Nanobody mutations against an Enterococcus NAD(P)H-hydrate dehydratase

An arginine sat beside two glycine-rich loops at the site chosen on this target, the ADP-dependent NAD(P)H-hydrate dehydratase of Enterococcus. All structures and binding changes below came from computational modelling of the interface, and none was measured.

Target sequence: MLIDKQLVKRVITPRPKISHKGTFGRVVLIGGNEQYGGAIIMSALAAVHSGAGLTTVVTDEKNRSALHSHLPEAMIVDWTDTDQFLSVIKQANVLLIGPGLGTSSKSLERFKQVLENQLKEQWLVIDGSALSLLAAN

Starting nanobody: QVQLQESGGGLVQPGGSLRLSCAASGSTISDYDVGWYRQPPGKQREWVATILTGGLIFYADSVKGRFAISRDNAKNTVYLQMNDLKPEDTAVYYCNAGKYFSGSWGQGTQVTVSS

A model of the two together, with the target as the first chain:
């Protein structure tokens, strides 16, 4: 499957106004595979420090303990739990995918699911390994 | 600014049940995404369950099927029903109400599951 430059431009959306109650503060970060958890931890810390009302990290189970240590207030969803993964991405105001995601077949599957399920009102940020996946496809 | 008070903790035998309450004052609880978290002895605080403003619910894998989060808007309270309790559920339980640029924690309630 080929992912072209037109798709990349679509997922970099304009800044929303900071004035809406509740729904504006849900940030979902998807990244940190079995081997690379540091980038997703740093990205999630930044989201919490920026004033997100609810920070959710979708990541590999191996990263759970480190995330608990750094971010006690974050929701942590195992990236293999497809039902909860799909539910949390649909509730997000901001989706960020890429940091430490990797380029495996599982990484590509989750990236495709984000693209397929992204809502028009959501900000989508593509970074790290997700940019590599986008370029190869 | 919302203030939160947890209650309902206590000592219970394995297999037993408890219901925790997170009572809110100063604001309407249904305007917040509300989560339950727990800190086991000697370990870091960990996420347990969350109910969103719109009512959608999420659970940690370790509690799915045993715990149920709910909200009673008339009482301005979020509950955590805990069934089939196990020794590893022993922890101080905290609720957190999250909102853009605003968040609050309760002071915690102790749950001890022991023979």
């Amino acid at each position: 499957m080929l992912i072209d430059k037109q798709l990349v431009k679509r997922v970099i959306t304009p800044r929303p106004k900071i004035s809406h109650k509740g729904t504006f503060g849900r940030v979902v970060l998807i990244g940190g595979n079995e081997q690379y958890g540091g980038a997703i931890i740093m990205s999630a810390l930044a989201a919490v420090h920026s004033g997100a009302g609810l920070t959710t990290v979708v990541t590999d189970e191996k990263n759970r303990s480190a995330l608990h240590s750094h971010l006690p207030e974050a929701m942590i969803v195992d990236w293999t739990d497809t039902d909860q993964f799909l539910s949390v991405i649909k509730q997000a105001n901001v989706l960020l995918i890429g940091p430490g995601l990797g380029t495996s077949s599982k990484s590509l599957e989750r990236f495709k699911q984000v693209l397929e399920n992204q809502l028009k009102e959501q900000w989508l940020v593509i970074d790290g390994s997700a940019l590599s996946l986008l370029a190869a496809n | 600014q919302v203030q939160l008070q947890e209650s309902g903790g206590g000592l219970v035998q394995p297999g037993g049940s408890l219901r925790l309450s997170c009572a809110a004052s100063g604001s309407t609880i249904s305007d917040y995404d509300v989560g339950w978290y727990r800190q086991p002895p000697g370990k870091q605080r960990e996420w347990v369950a969350t109910i969103l403003t719109g009512g959608l619910i999420f659970y940690a894998d370790s509690v799915k099927g045993r715990f149920a989060i709910s909200r009673d808007n008339a009482k301005n309270t979020v509950y955590l029903q805990m069934n089939d309790l196990k020794p590893e559920d022993t922890a101080v339980y905290y609720c957190n109400a999250g909102k853009y640029f605003s968040g609050s924690w309760g002071q915690g309630t102790q749950v001890t599951v022991s023979s």

Residues were numbered sequentially along each chain, without an antibody numbering scheme. Each trial mutated the nanobody and was compared with the incumbent, the best design so far.

Trial 1. According to the structural model, L52V, Y59F and Y100L together greatly decreased binding. Leu52 in CDR2 had rested against the target's Arg26 and Gln91, the Tyr59 backbone had hydrogen-bonded to target Gln84, and Tyr100 in CDR3 had covered target Phe24 and Gly25. The variant could not be placed reliably, so the cause remained unclear, and the starting design stayed.

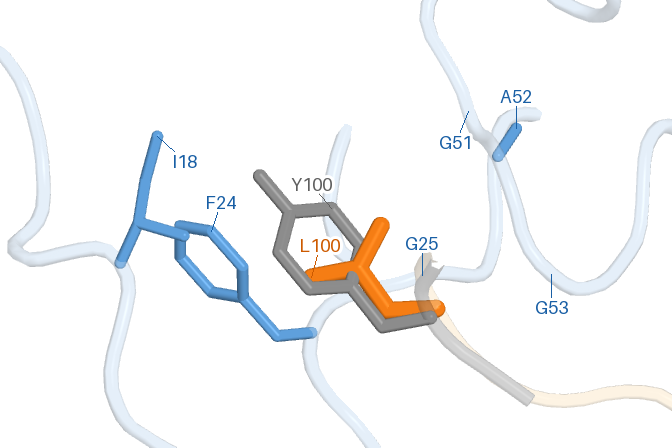
Y100L laid onto the earlier pose near Phe24 and Gly25, with the old side chain gray, the new one orange and target residues blue. Each close-up shows one of several predicted models, with close polar atoms joined by dashes; some don't hold up in repeat predictions, and the text doesn't count them.

Trial 2. With G98K, the predicted grip on the target tightened greatly. Gly98 in CDR3 had only grazed the target's Gly53, whereas lysine packed against it. A glycine leaves its backbone exposed, and lysine's long hydrocarbon stem probably filled the space over it. This variant became the incumbent.

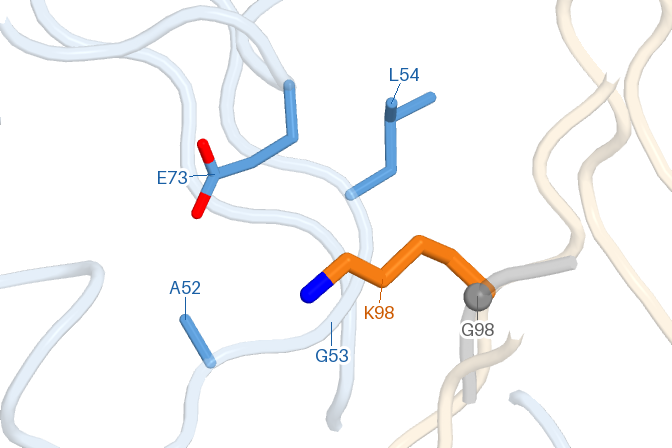
G98K beside target Gly53, Leu54 and Glu73.

Trial 3. The CDR2 mutations G54N, I57T and F58Y were jointly predicted to be beneficial. Asn54 gained a hydrogen bond to the target's Gln91, while position 57 still made no lasting contact. Tyr58 kept phenylalanine's packing on target Met75, Gln84, Ser87 and Val88 and added a hydrogen bond to Ser87. Lys98 also reached target Glu73. The new hydrogen bonds plausibly helped, though no mutation could be credited alone, and all three were carried forward.

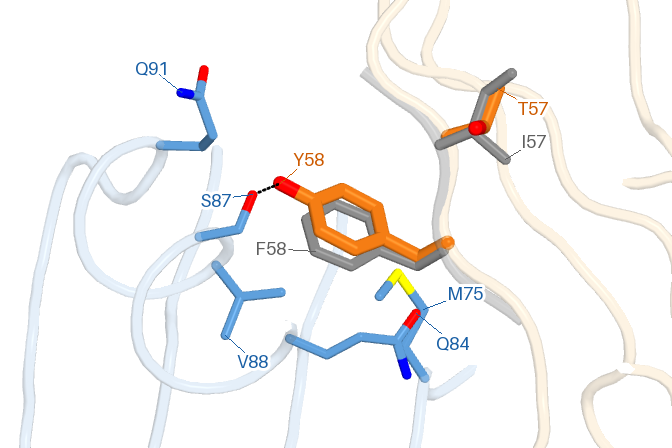
F58Y and I57T with target Met75, Gln84, Ser87 and Val88.

Trial 4. Against T50L, L52W and T53E, the incumbent held a large predicted advantage. Leu50 added the target's Leu54 to threonine's contact with Met75, and Trp52 spread beyond Arg26 and Gln91 onto Leu54, Met75 and Val88. Glu53 replaced a hydrogen bond to target Arg26 with a salt bridge and touched Gly22. However, Lys98 lost both its contacts, and framework Arg45 left target Pro72. The added bulk in CDR2 may have shifted the nanobody at their expense.

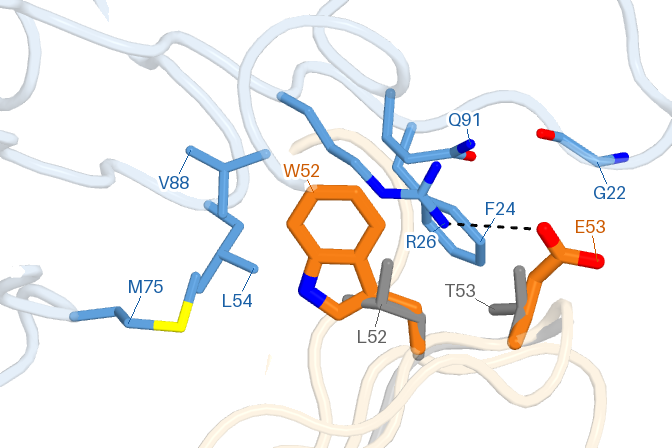
L52W and T53E with target Arg26, Leu54, Met75 and Gln91.

Trial 5. The computed effect of L52I, Y100G and F101R was favorable for binding. Ile52 kept leucine's partners. Tyr100 had lain against the target's Gly22 and Gly25, whereas glycine merely brushed Thr23, Ala52 and Gly53. Arg101 retained phenylalanine's contact with target Gly51 and extended to Gly22 and Thr23, although Arg45 lost Pro72. Removing two rings may have let CDR3 settle against the glycine-rich loops. All three mutations entered the incumbent.

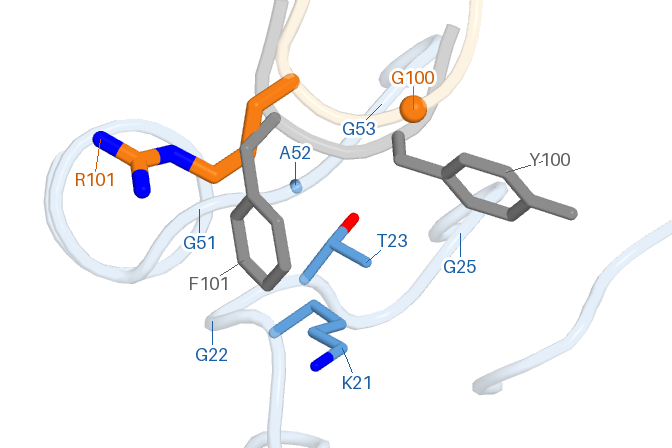
Y100G and F101R with target Gly22, Thr23, Gly25 and Gly51.

Trial 6. In the model, T57H, Y58H and R101Y sharply reduced binding. Thr57 had only skimmed the target's Gln84, but Tyr58 and Arg101 had each packed against several residues. Histidine might have covered the target's Met75 and Val88 less well than tyrosine, but no dependable pose emerged to test this. The set was discarded.

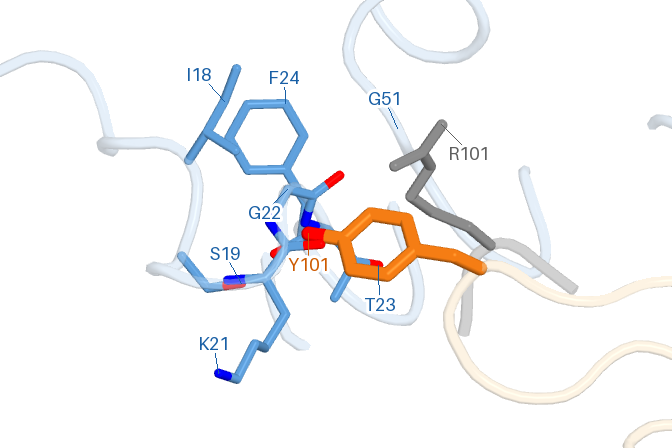
R101Y laid onto the earlier pose near target Gly22, Thr23 and Gly51.

Trial 7. D33P loosened the predicted grip severely. Asp33 in CDR1 had formed a salt bridge with the target's Arg26 and packed on Leu54. Proline removes the charge and constrains the backbone, and either could explain why the variant found no reliable pose. Aspartate stayed.

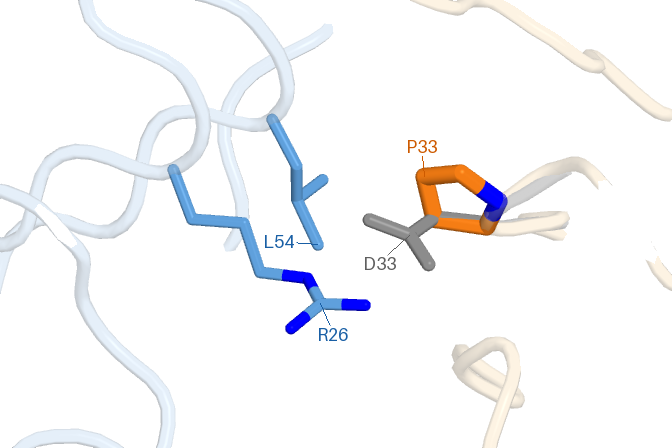
D33P laid onto the earlier pose beside target Arg26 and Leu54.

Trial 8. G100L was judged inconsequential for predicted binding. Like glycine, leucine made only glancing contacts, now with the target's Gly22, Gly25, Ala52 and Gly53. The position apparently had room for a side chain but offered it little to hold, and glycine was retained.

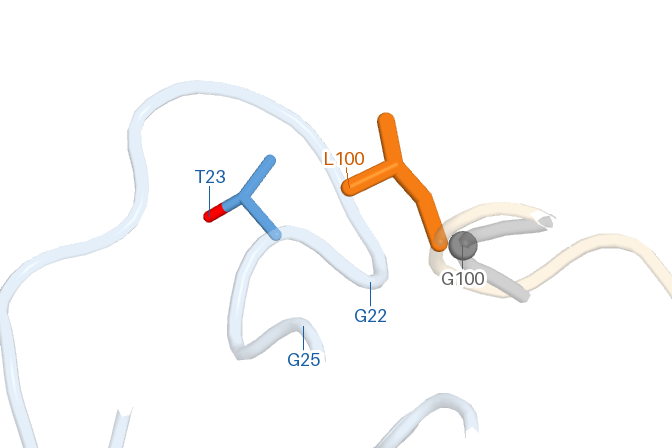
G100L near target Gly22, Thr23 and Gly25.

Trial 9. When Y58I was compared with the incumbent, the predicted advantage lay with the incumbent. Isoleucine still packed on the target's Met75 and Val88 but lost Gln84 and Ser87, including the hydrogen bond. Elsewhere, framework Tyr37 and Gln44 left target Pro72 and His68, while Arg45 gained a backbone hydrogen bond to His68 and Leu56 reached Ser87. Tyrosine probably suited this mixed patch because its ring spanned the nonpolar part and its hydroxyl served the polar edge.

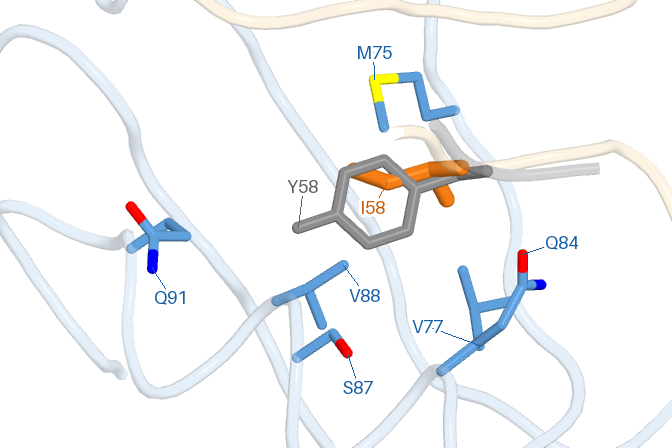
Y58I with target Met75, Gln84, Ser87 and Val88.

Trial 10. K98A had a strongly unfavorable effect on computed binding. Alanine gave up the packing on the target's Gly53 and only grazed Arg26 and Leu54, while Gln44 lost target His68. Lysine, which was kept, had now outperformed both glycine and alanine. This suggested a need for reach, although charge could also have contributed.

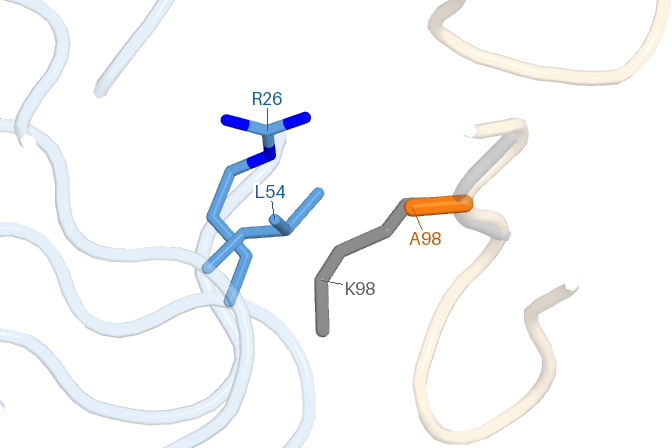
K98A near target Arg26 and Leu54, with the old binder laid onto the new pose.

Trial 11. The model indicated that L56S greatly weakened binding. Leu56 in CDR2 had leaned on the target's Gln91, whereas serine made no sustained contact. Tyr37 also lost target Pro72, though Gln44 gained a hydrogen bond to the Ser69 backbone. Even a polar glutamine offers a surface for packing, and serine was probably too short to use it. Leucine stayed.

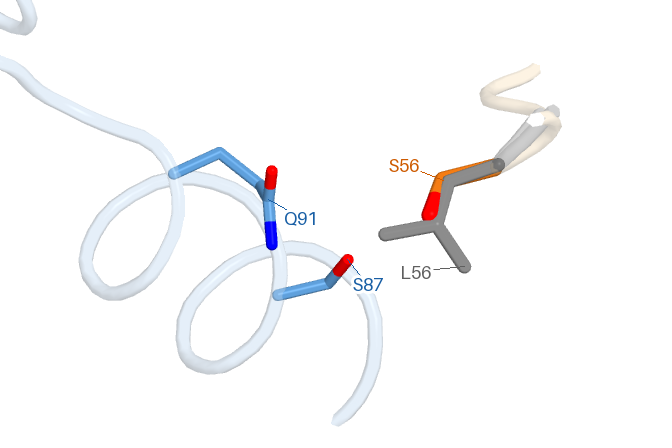
L56S near target Ser87 and Gln91.

Trial 12. With R101M, the modelled grip neither tightened nor loosened appreciably. Methionine kept the contact with the target's Gly51 but let go of Gly22 and Thr23. Those extra contacts and the positive charge therefore seemed dispensable, although arginine remained in the incumbent.

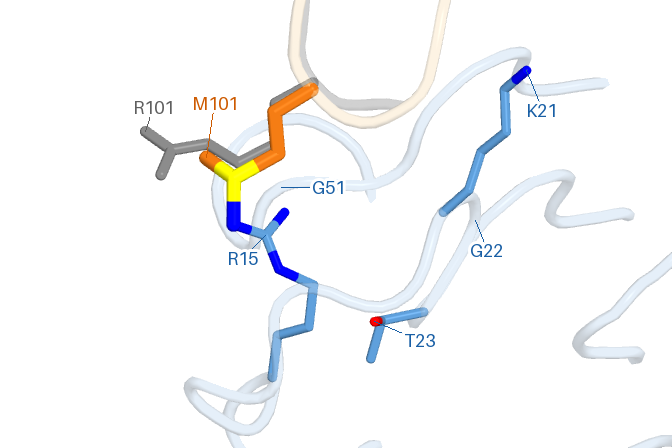
R101M with target Gly22, Thr23 and Gly51.

Trial 13. The reversion I52L made little predicted difference. Both isomers packed on the target's Arg26 and Gln91, and Tyr58 gained a hydrogen bond to the backbone of target Ser87. Isoleucine stayed, but the result suggested that the earlier gain from L52I, Y100G and F101R owed more to CDR3.

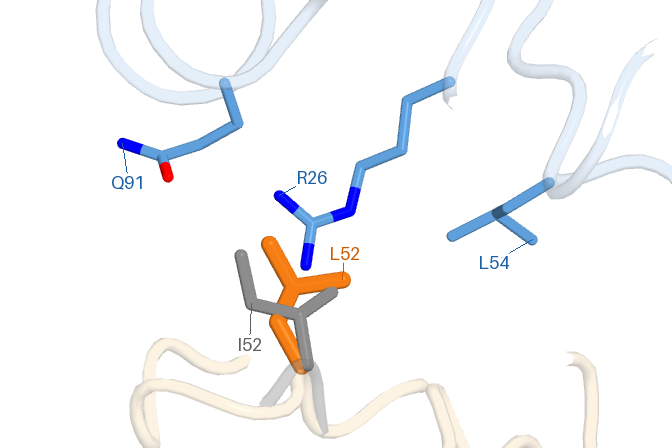
I52L with target Arg26, Leu54 and Gln91.

Trial 14. In predicted binding, I52P fell far behind the incumbent. Isoleucine had contacted the target's Arg26 and Gln91, but the proline variant had no trustworthy pose. Its ring may have distorted CDR2, which also presented Thr53 and Asn54 to those same residues. The mutation was dropped.

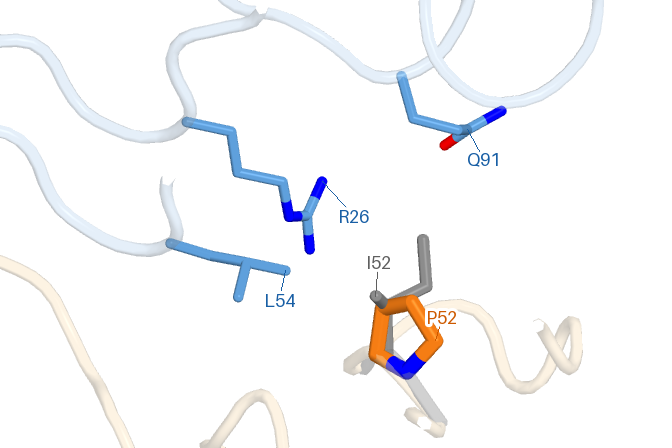
I52P laid onto the earlier pose near target Arg26 and Gln91.

Trial 15. The combined computed effect of T50W, L56R and R101N was highly unfavorable. Trp50 added the target's Leu54 and Thr55 to Met75, Arg56 kept leucine's contact with Gln91, and Asn101 traded arginine's packing for a hydrogen bond to the Gly25 backbone. In the framework, Tyr37 lost target Pro72 and its hydrogen bond to the Glu73 backbone, and Gln44 left His68. Gln44 and Glu46 moved onto Pro72, and Arg45 formed a salt bridge with Glu73. Bulk at position 50 may have forced this rearrangement, but it was never tested alone. The incumbent stood.

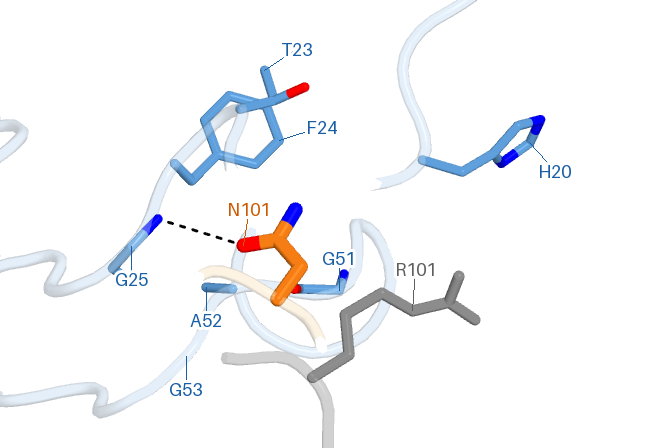
R101N with target Thr23, Gly25 and Gly51.

Trial 16. According to the model, D33L, K98T and R101K together cut binding steeply. The set removed Asp33's charge opposite the target's Arg26, shortened the side chain over target Gly53, and kept a positive charge at 101. The first two were the likelier causes, given the earlier single mutations, but without a reliable pose they could not be separated. None was kept.

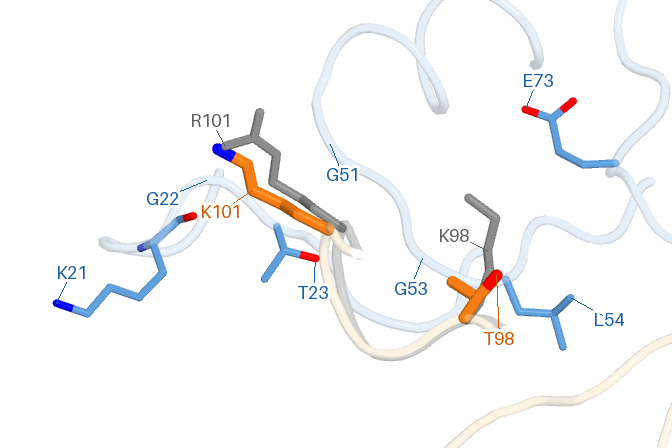
R101K and K98T laid onto the earlier pose near target Gly22, Gly51 and Gly53.

The best design was the one from trial 5, carrying L52I, G54N, I57T, F58Y, G98K, Y100G and F101R. It had a confidently modelled interface and was predicted to bind far better than the start.

Final nanobody: QVQLQESGGGLVQPGGSLRLSCAASGSTISDYDVGWYRQPPGKQREWVATIITNGLTYYADSVKGRFAISRDNAKNTVYLQMNDLKPEDTAVYYCNAKKGRSGSWGQGTQVTVSS

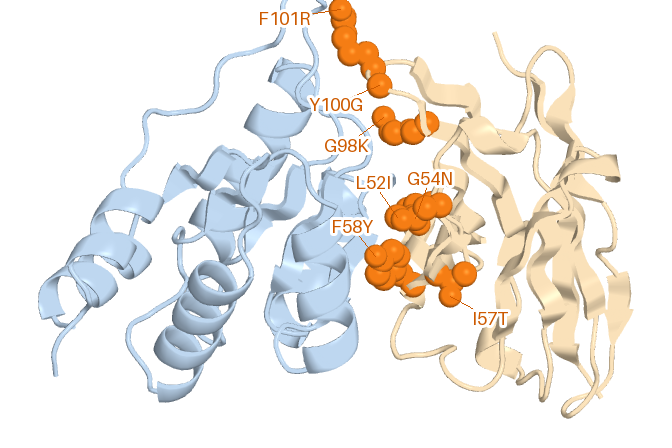
The final complex, with the target pale blue, the nanobody pale orange and side chains that differ from the start as orange spheres.

Against this target, the predictions favored a long side chain such as Lys98 over the target's Gly53, and Asp33 opposite its Arg26. In CDR2 they favored isoleucine or leucine at 52, Leu56 against target Gln91, and Tyr58 across target Met75, Gln84, Ser87 and Val88. Hydrogen bonds from Thr53 and Asn54 accompanied these, as did framework contacts from Tyr37 and Trp47 along the target's Pro72 to Ile76, though their individual worth was not isolated. Positions 100 and 101 tolerated leucine and methionine, respectively. The predictions disfavored proline at 33 or 52, small side chains at 56 or 98, isoleucine at 58 and, less certainly, added bulk at 50, where new contacts came with losses elsewhere.